Engineer: The target is a zinc finger protein from Bacillota, and the surface our nanobody covers is a patch of small and greasy residues with charged ones along its edge. Here are the two chains we begin with.
Target: MESKKFICIGCPKGCSLEVQHHEKKIHEISGYNCKIGLKYAETEFTEPKRTITTTVKLKSGLLPFVPVKTRDPVNKEKMFEVMNVIRKLEIESPVKVGDIVVSNIAGTGVDLVCTRNIKRVS
Starting nanobody: QVQLQESGGGLVQAGGSLRLSCAASGSIVRRNEVTWYRQAPGKQREWVATMLPSGQAIYASSVEGRFTLSRDNAKNTVYLQMNSLKPEDTAVYYCNLIERYRSYWGQGTQVTVSS

A model of the two together, with the target as the first chain:
Amino acid sequence: MESKKFICIGCPKGCSLEVQHHEKKIHEISGYNCKIGLKYAETEFTEPKRTITTTVKLKSGLLPFVPVKTRDPVNKEKMFEVMNVIRKLEIESPVKVGDIVVSNIAGTGVDLVCTRNIKRVS
Amino acid sequence: QVQLQESGGGLVQAGGSLRLSCAASGSIVRRNEVTWYRQAPGKQREWVATMLPSGQAIYASSVEGRFTLSRDNAKNTVYLQMNSLKPEDTAVYYCNLIERYRSYWGQGTQVTVSS
């Protein structure tokens, strides 16, 4: 029997939630003060998520592409939509580590950010 | 403090067109992401399209090819041209602007597409 802890972001209190589980089966959720927190814990625990790491076309940069990643893991079901958006992006140089390329990419709640500094050509 | 005002919603037959406007106070649309979302009754709020500061527009796959974003920096306004409208496009459309760590929302404009 294992335990996972989350901070609820569904309300301003930020309740500390705990999920008791065995493998992928939820046995108990505690620490919530409202139904929003309960639902949040169930969703966060059960949805498979992945960090996306890839490149975006960079206009007038010392390199023609900049490496990017999703700041946090995103729902696996959203990966194709996110990649479709990324394939079409072209951003301006210069860029720095942490620069936001797109906020809340494809409605995932997660920002796409640069992972390298790349200077402008000329 | 930023204020956003959506306009241009209404009732239209399927196959028709509408143009939504998101006017912001101040001169901030050119420097910030402006995003359209929509929410149909009983459904979660859905991403529609984003105008990036660079002027590049990105679209959800469900609307790509039918919707077009444009920006008028002099009027501090972002437009969403919606063509070939379908009944499933029926929703309240919201404009969102992100400035640093602050998120600003308009009150929304209703779009209704009849069959």
């Amino acid at each position: 029997m294992e335990s996972k802890k989350f901070i609820c972001i569904g309300c301003p209190k930020g309740c500390s939630l705990e999920v008791q589980h065995h493998e992928k089966k939820i046995h108990e959720i505690s620490g919530y003060n409202c139904k929003i927190g309960l639902k949040y814990a169930e969703t966060e625990f059960t949805e498979p998520k992945r960090t996306i790491t890839t490149t975006v076309k960079l206009k007038s940069g010392l390199l023609p592409f900049v490496p990017v990643k999703t700041r946090d893991p995103v729902n696996k079901e959203k990966m194709f939509e996110v990649m479709n958006v990324i394939r079409k992006l072209e951003i301006e140089s210069p860029v720095k580590v942490g620069d936001i390329v797109v906020s809340n990419i494809a409605g995932t709640g997660v920002d796409l950010v640069c992972t390298r500094n790349i200077k402008r050509v000329s | 403090q930023v204020q956003l005002q959506e306009s241009g919603g209404g009732l239209v037959q399927a196959g028709g067109s509408l143009r939504l406007s998101c006017a912001a106070s101040g001169s901030i649309v050119r420097r910030n992401e402006v995003t359209w979302y929509r929410q149909a009754p009983g459904k979660q709020r859905e991403w529609v399209a984003t105008m990036l500061p660079s002027g590049q527009a990105i679209y959800a796959s469900s609307v790509e090819g039918r919707f077009t974003l444009s920006r008028d920096n002099a009027k501090n306004t972002v437009y969403l041209q919606m063509n070939s409208l379908k009944p499933e496009d029926t929703a309240v459309y919201y404009c969102n602007l992100i400035e640093r760590y602050r998120s600003y929302w308009g009150q929304g404009t209703q779009v209704t597409v009849s069959s």
What holds them together?

Analyst: On the target, V85, L89, V102, A106 and G107 form the greasy part, with E81, K88 and E90 nearby and S103 and N104 offering polar groups. The binder, numbered sequentially along its chain, sets W47, L52 and I58 against the greasy part. Its Q56 hydrogen-bonds to the backbone of K88 and E90 and packs on L89, while E64 forms a salt bridge with K88. E33 hydrogen-bonds to S103, Y37 to N104, and S61 to E81. All of this is modelled: the structures come from computation, and so does every verdict on whether a replacement helps, hurts or leaves binding alone.

Engineer: The first candidate changes two neighbours in CDR2, I58Y and Y59D. How does it fare?

Analyst: It ranks lower than the starting design, which stays the current lead. I58 packs on V85 and V102, and Y59 only grazes E81. The model gives no reliable placement for the new pair. One likely problem is that D59 brings a negative charge near the acidic E81, but the two effects can't be separated.

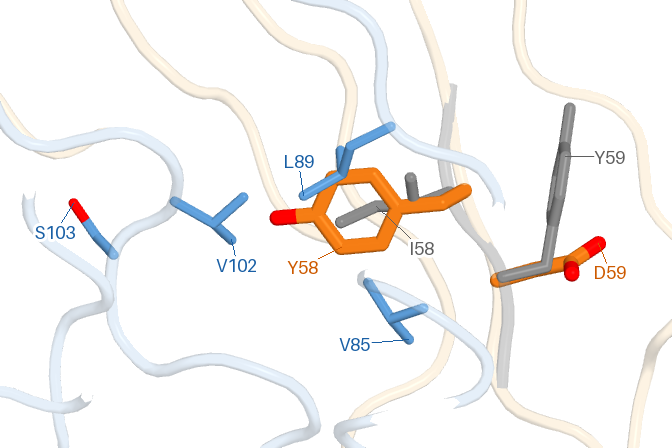
I58Y and Y59D laid onto the earlier design's pose, with the old side chains in gray, the new ones in orange and target residues V85, L89, V102 and S103 in blue. Here and below, any dashes link polar atoms that lie close in one sampled model; the discussion ignores those that don't recur across predictions.

Engineer: Next, also in CDR2: Q56N with I58M.

Analyst: This candidate is predicted to destabilize the complex strongly, so the lead is unchanged. Q56 normally reaches the backbone of K88 and E90 and rests on L89. N56 keeps the amide but is shorter, so it may not reach as far. M58 is still greasy, and its share of the loss is unknown, since neither new side chain is placed with confidence.

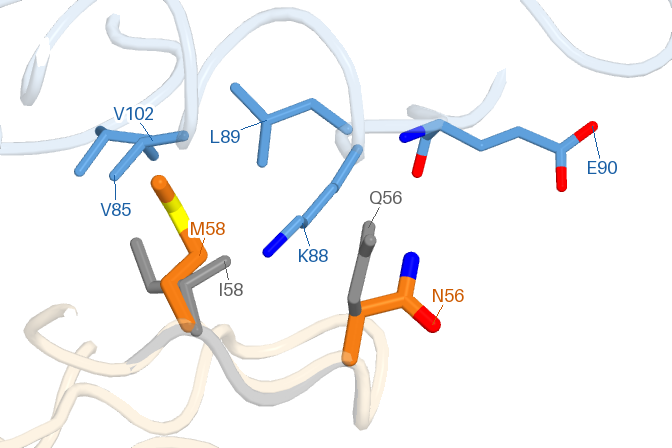
Q56N and I58M laid onto the earlier design's pose, near target residues V85, K88, L89, E90 and V102.

Engineer: Now three at once: L52Y and Q56R in CDR2, and I98L in CDR3.

Analyst: It scores far below the current lead and is dropped. L52 packs on V102, Q56 has the contacts just described, and I98 lightly touches S103 of the target. The new contacts can't be read from the model. Both CDR2 replacements are bulkier than what they replace, which may crowd this surface, but no single one can be blamed.

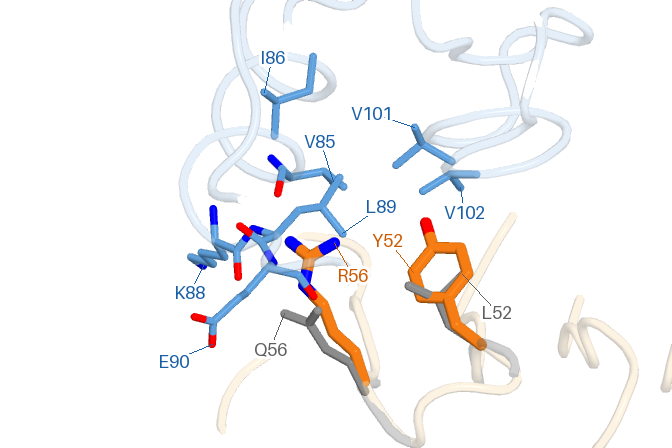
L52Y and Q56R laid onto the earlier design's pose, with target residues V85, I86, K88, L89, E90, V101 and V102.

Engineer: What about V29I in CDR1 together with I98E in CDR3?

Analyst: The pair ranks much lower, and the lead holds. V29 has no lasting contact with the target, so the charge that I98E puts beside S103 is the likelier source of trouble. That is an inference, as the interface isn't confidently modelled.

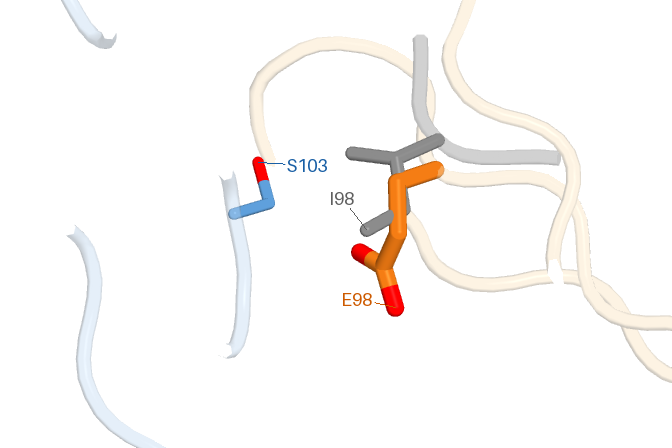
I98E beside target residue S103.

Engineer: Then Q56Y, again with I98L?

Analyst: Strongly destabilizing, by prediction; we keep the starting design. Y56 replaces a flexible amide with a bulky aromatic ring, which probably can't stand in for the hydrogen bonds to K88 and E90. I98L is present too, and the pose is too uncertain to show what either residue does.

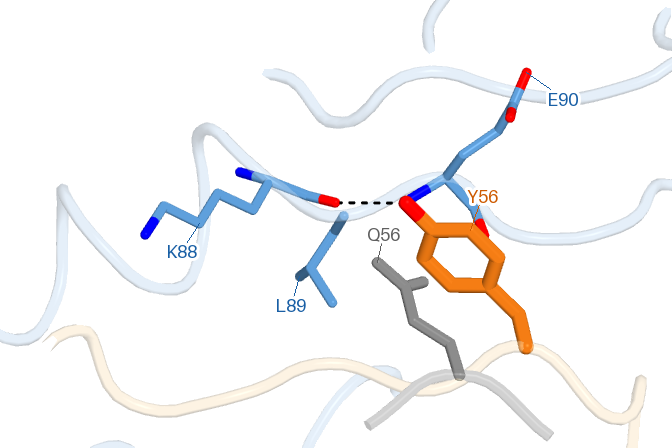
Q56Y near target residues K88, L89 and E90.

Engineer: The next candidate carries L52H and I58V, both in CDR2.

Analyst: It falls far below the lead, which stays in place. L52 and I58 both pack on V102, and I58 also meets V85. H52 is more polar and V58 is smaller, so the pair plausibly gives up greasy contact, though the model offers no trustworthy new arrangement to confirm it.

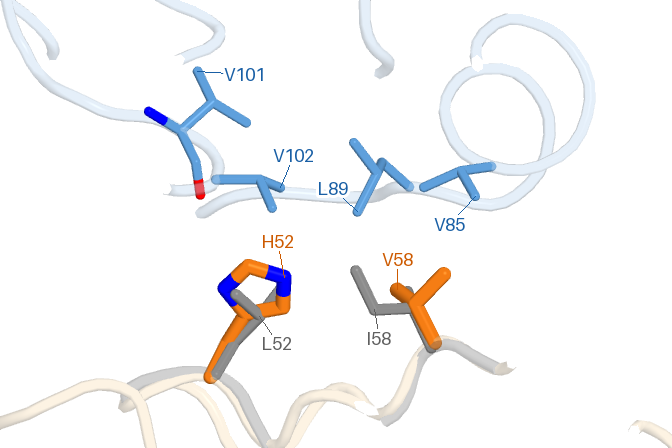
L52H and I58V laid onto the earlier design's pose, with target residues V85, L89, V101 and V102.

Engineer: Moving to CDR1 and CDR3: E33Q with Y101T.

Analyst: This one scores above the starting design and becomes the current lead. E33 packs on V102 and S103 and hydrogen-bonds both to the backbone of S103 and to S103 itself. Q33 keeps the backbone hydrogen bond and the packing on S103, but loses the rest. Position 101 has no steady contact before or after. Fewer contacts don't explain a gain; perhaps a neutral side chain is easier to bury here than a charged one, but Y101T may contribute.

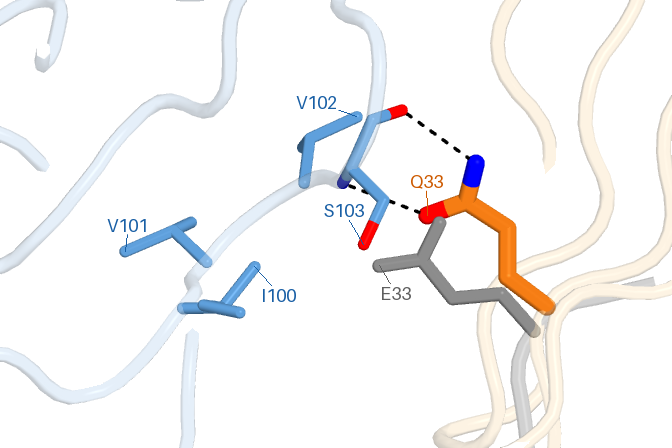
E33Q near target residues I100, V101, V102 and S103.

Engineer: On that lead, a single replacement in CDR2: L52I.

Analyst: It is predicted to stabilize the complex further, so I52 is carried forward. Because it is tested alone, the gain belongs to it. L52 packs on V102, whereas I52 touches L89, E90, I91, V101 and V102, each only lightly. The side chain stays greasy and the same size, and the wider spread of contact may be what helps.

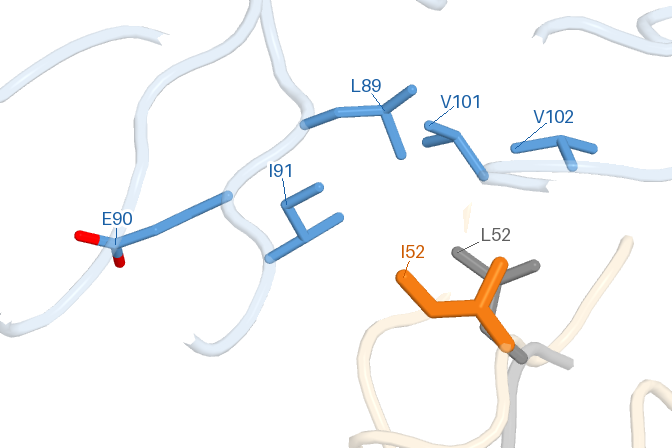
L52I near target residues L89, E90, I91, V101 and V102.

Engineer: Next, S54G in CDR2 and I98W in CDR3.

Analyst: The candidate ranks below the current lead and is set aside. G54 loses a slight touch on E90. W98 gains packing on S103 and N104, yet the backbone hydrogen bond from S61 to E81 disappears. The large ring may fit only at the expense of contacts elsewhere, though S54G could be involved.

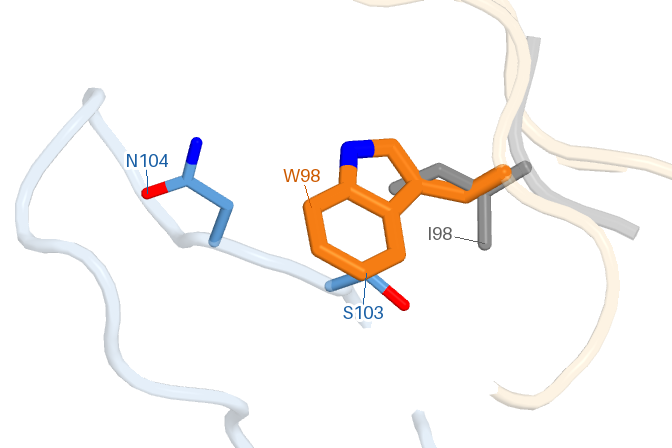
I98W beside target residues S103 and N104.

Engineer: How about S54N plus I58G, both in CDR2?

Analyst: A large drop in predicted stability, and no change of lead. I58 supplies greasy packing on V85 and V102, and glycine has no side chain to replace it. That is the simplest reading, even though the model can't settle the interface and S54N changes as well.

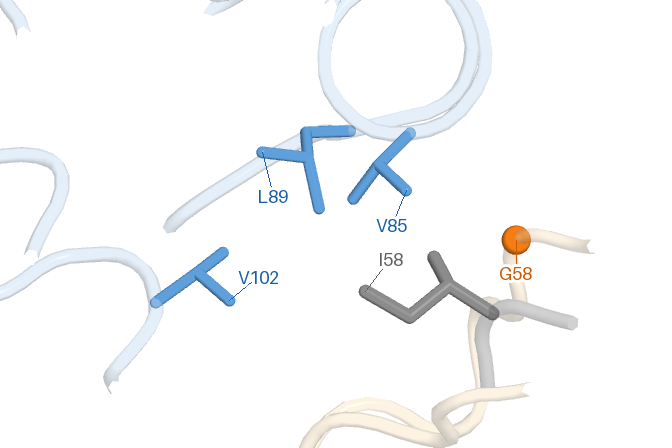
I58G near target residues V85, L89 and V102.

Engineer: And I52R with I58T?

Analyst: It ranks far lower than the lead, so I52 and I58 remain. Both replacements put polar groups, one of them charged, where greasy side chains face V85, V101 and V102. That mismatch is a probable cause, but the pose is unreliable and the two can't be told apart.

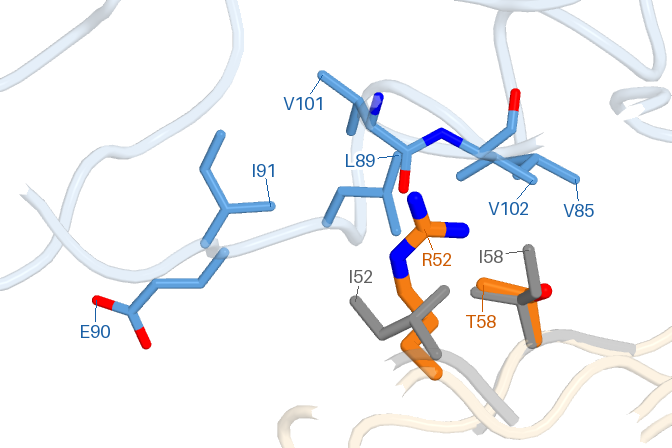
I52R and I58T laid onto the earlier design's pose, with target residues V85, L89, E90, I91, V101 and V102.

Engineer: Now S54P in CDR2 with I98V in CDR3.

Analyst: This scores below the current lead and goes no further. P54 no longer touches E90, V98 still brushes S103 much as I98 does, and the S61 backbone hydrogen bond to E81 is lost. Proline's stiffness might disturb the loop, but the contacts don't show which replacement is responsible.

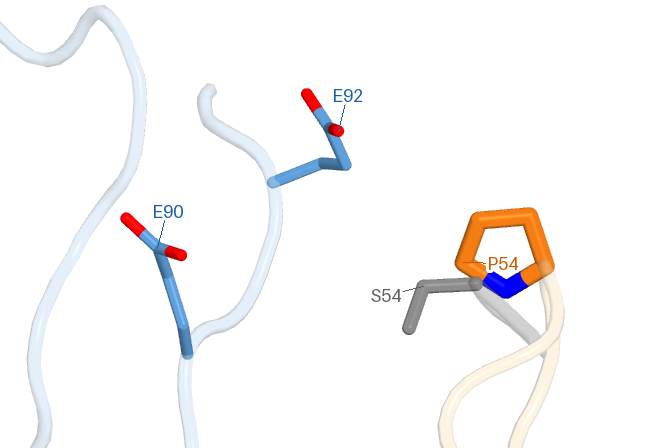
S54P near target residues E90 and E92.

Engineer: Three more together: Q33P in CDR1, with S54D and I58L in CDR2.

Analyst: Predicted to be strongly destabilizing, it leaves the lead as it is. Q33 hydrogen-bonds to the backbone of S103, and proline's side chain can't do that. D54 also places a negative charge near E90. Either could hurt, and with no dependable pose, the effect of I58L is hidden.

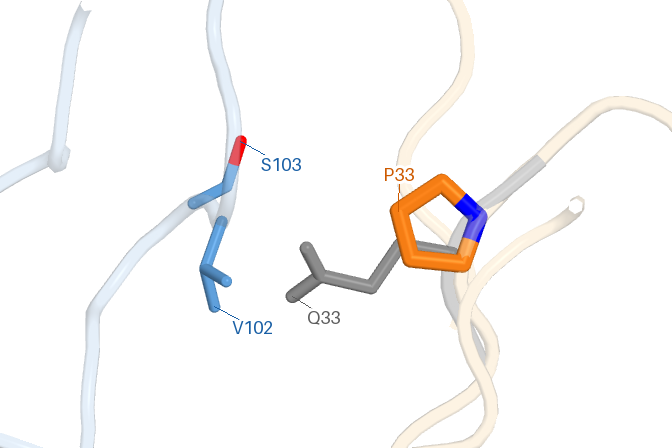
Q33P laid onto the earlier design's pose, near target residues V102 and S103.

Engineer: I58L again, this time with I98F and S103N in CDR3?

Analyst: The trio ranks higher than the lead and replaces it. I58 packs on V85 and V102; L58 keeps V85 and exchanges V102 for L89. F98 now packs on I100 and S103 of the target, where I98 made only slight contact. The binder's own residue 103 has no steady contact either way. Added greasy contact from F98 is a reasonable explanation, but the three aren't tested separately.

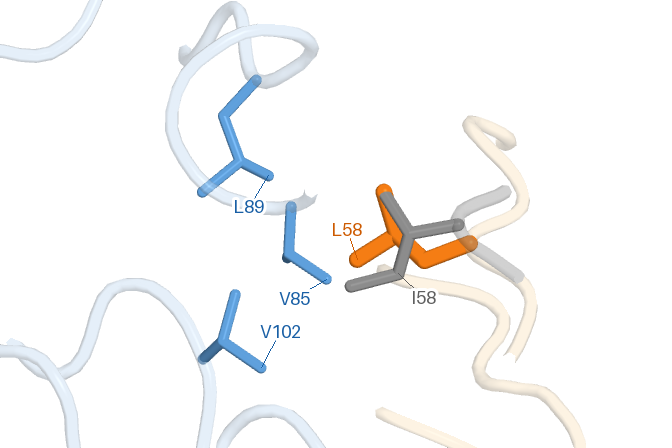
I58L near target residues V85, L89 and V102.

Engineer: On this new lead, try Q56L and L58F in CDR2 with R100Y in CDR3.

Analyst: It scores far below, and the lead stands. L56 loses the hydrogen bonds to K88 and E90 and the packing on L89, keeping just a light touch on K88. F58 packs on V85 and K88 but leaves L89, and W47 comes away from V85. Y100 grazes I100 as R100 does. A greasy side chain can't make the hydrogen bonds Q56 makes, which probably accounts for part of the fall.

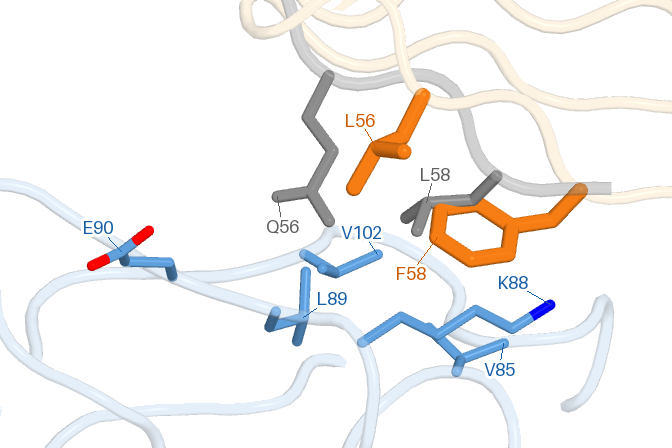
Q56L and L58F near target residues V85, K88, L89, E90 and V102.

Engineer: And I28S in CDR1 with E99D in CDR3?

Analyst: The candidate ranks level with the lead, so the lead is kept. None of these residues, old or new, has a steady contact with the target, which fits the lack of effect.

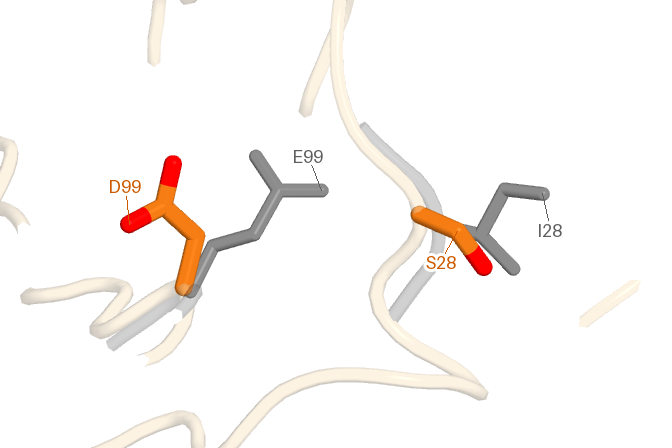
I28S and E99D, with no target residue close enough to be drawn.

Engineer: So where does the lead end up?

Analyst: It differs from the start by E33Q, L52I, I58L, I98F, Y101T and S103N, and it ranks far higher by prediction. Its modelled interface is only moderately confident, and real binding is unknown.
Final design: QVQLQESGGGLVQAGGSLRLSCAASGSIVRRNQVTWYRQAPGKQREWVATMIPSGQALYASSVEGRFTLSRDNAKNTVYLQMNSLKPEDTAVYYCNLFERTRNYWGQGTQVTVSS

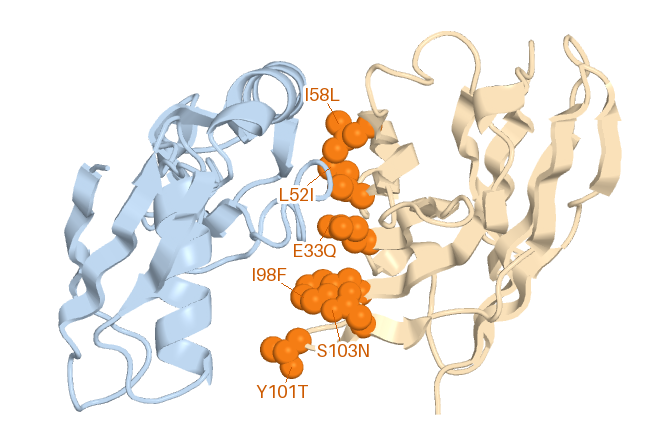
The whole final complex, target in pale blue and binder in pale orange, with the side chains that differ from the start as orange spheres.

Engineer: What does this target want from a binder?

Analyst: The predictions favor a greasy centre with well-placed polar contacts around it. W47 packs on E81, V85, A106 and G107 and is never replaced. Position 52 wants a medium-sized greasy side chain: isoleucine alone beats leucine, while candidates with tyrosine, histidine or arginine there all fall far behind.

Position 58 also seems to want a greasy side chain, and leucine sits in the best design. Being greasy isn't enough, though, since candidates with methionine, valine or phenylalanine there fail, always with other changes present. At position 98, phenylalanine appears in a winning trio, whereas candidates with leucine, valine, tryptophan or glutamate rank lower.

Keep Q56: every candidate that replaces it, whether with asparagine, arginine, tyrosine or leucine, drops sharply, though never as a lone change. At position 33, a neutral side chain that can hydrogen-bond to S103 looks best, and proline is a risk. Leaving S54 alone is also prudent, as all four candidates that change it rank lower. Y37, S61 and E64 keep their links to N104, E81 and K88, and are worth preserving, although none is tested directly. Above all, avoid adding negative charge near E81 and E90, or polar groups where the greasy residues meet.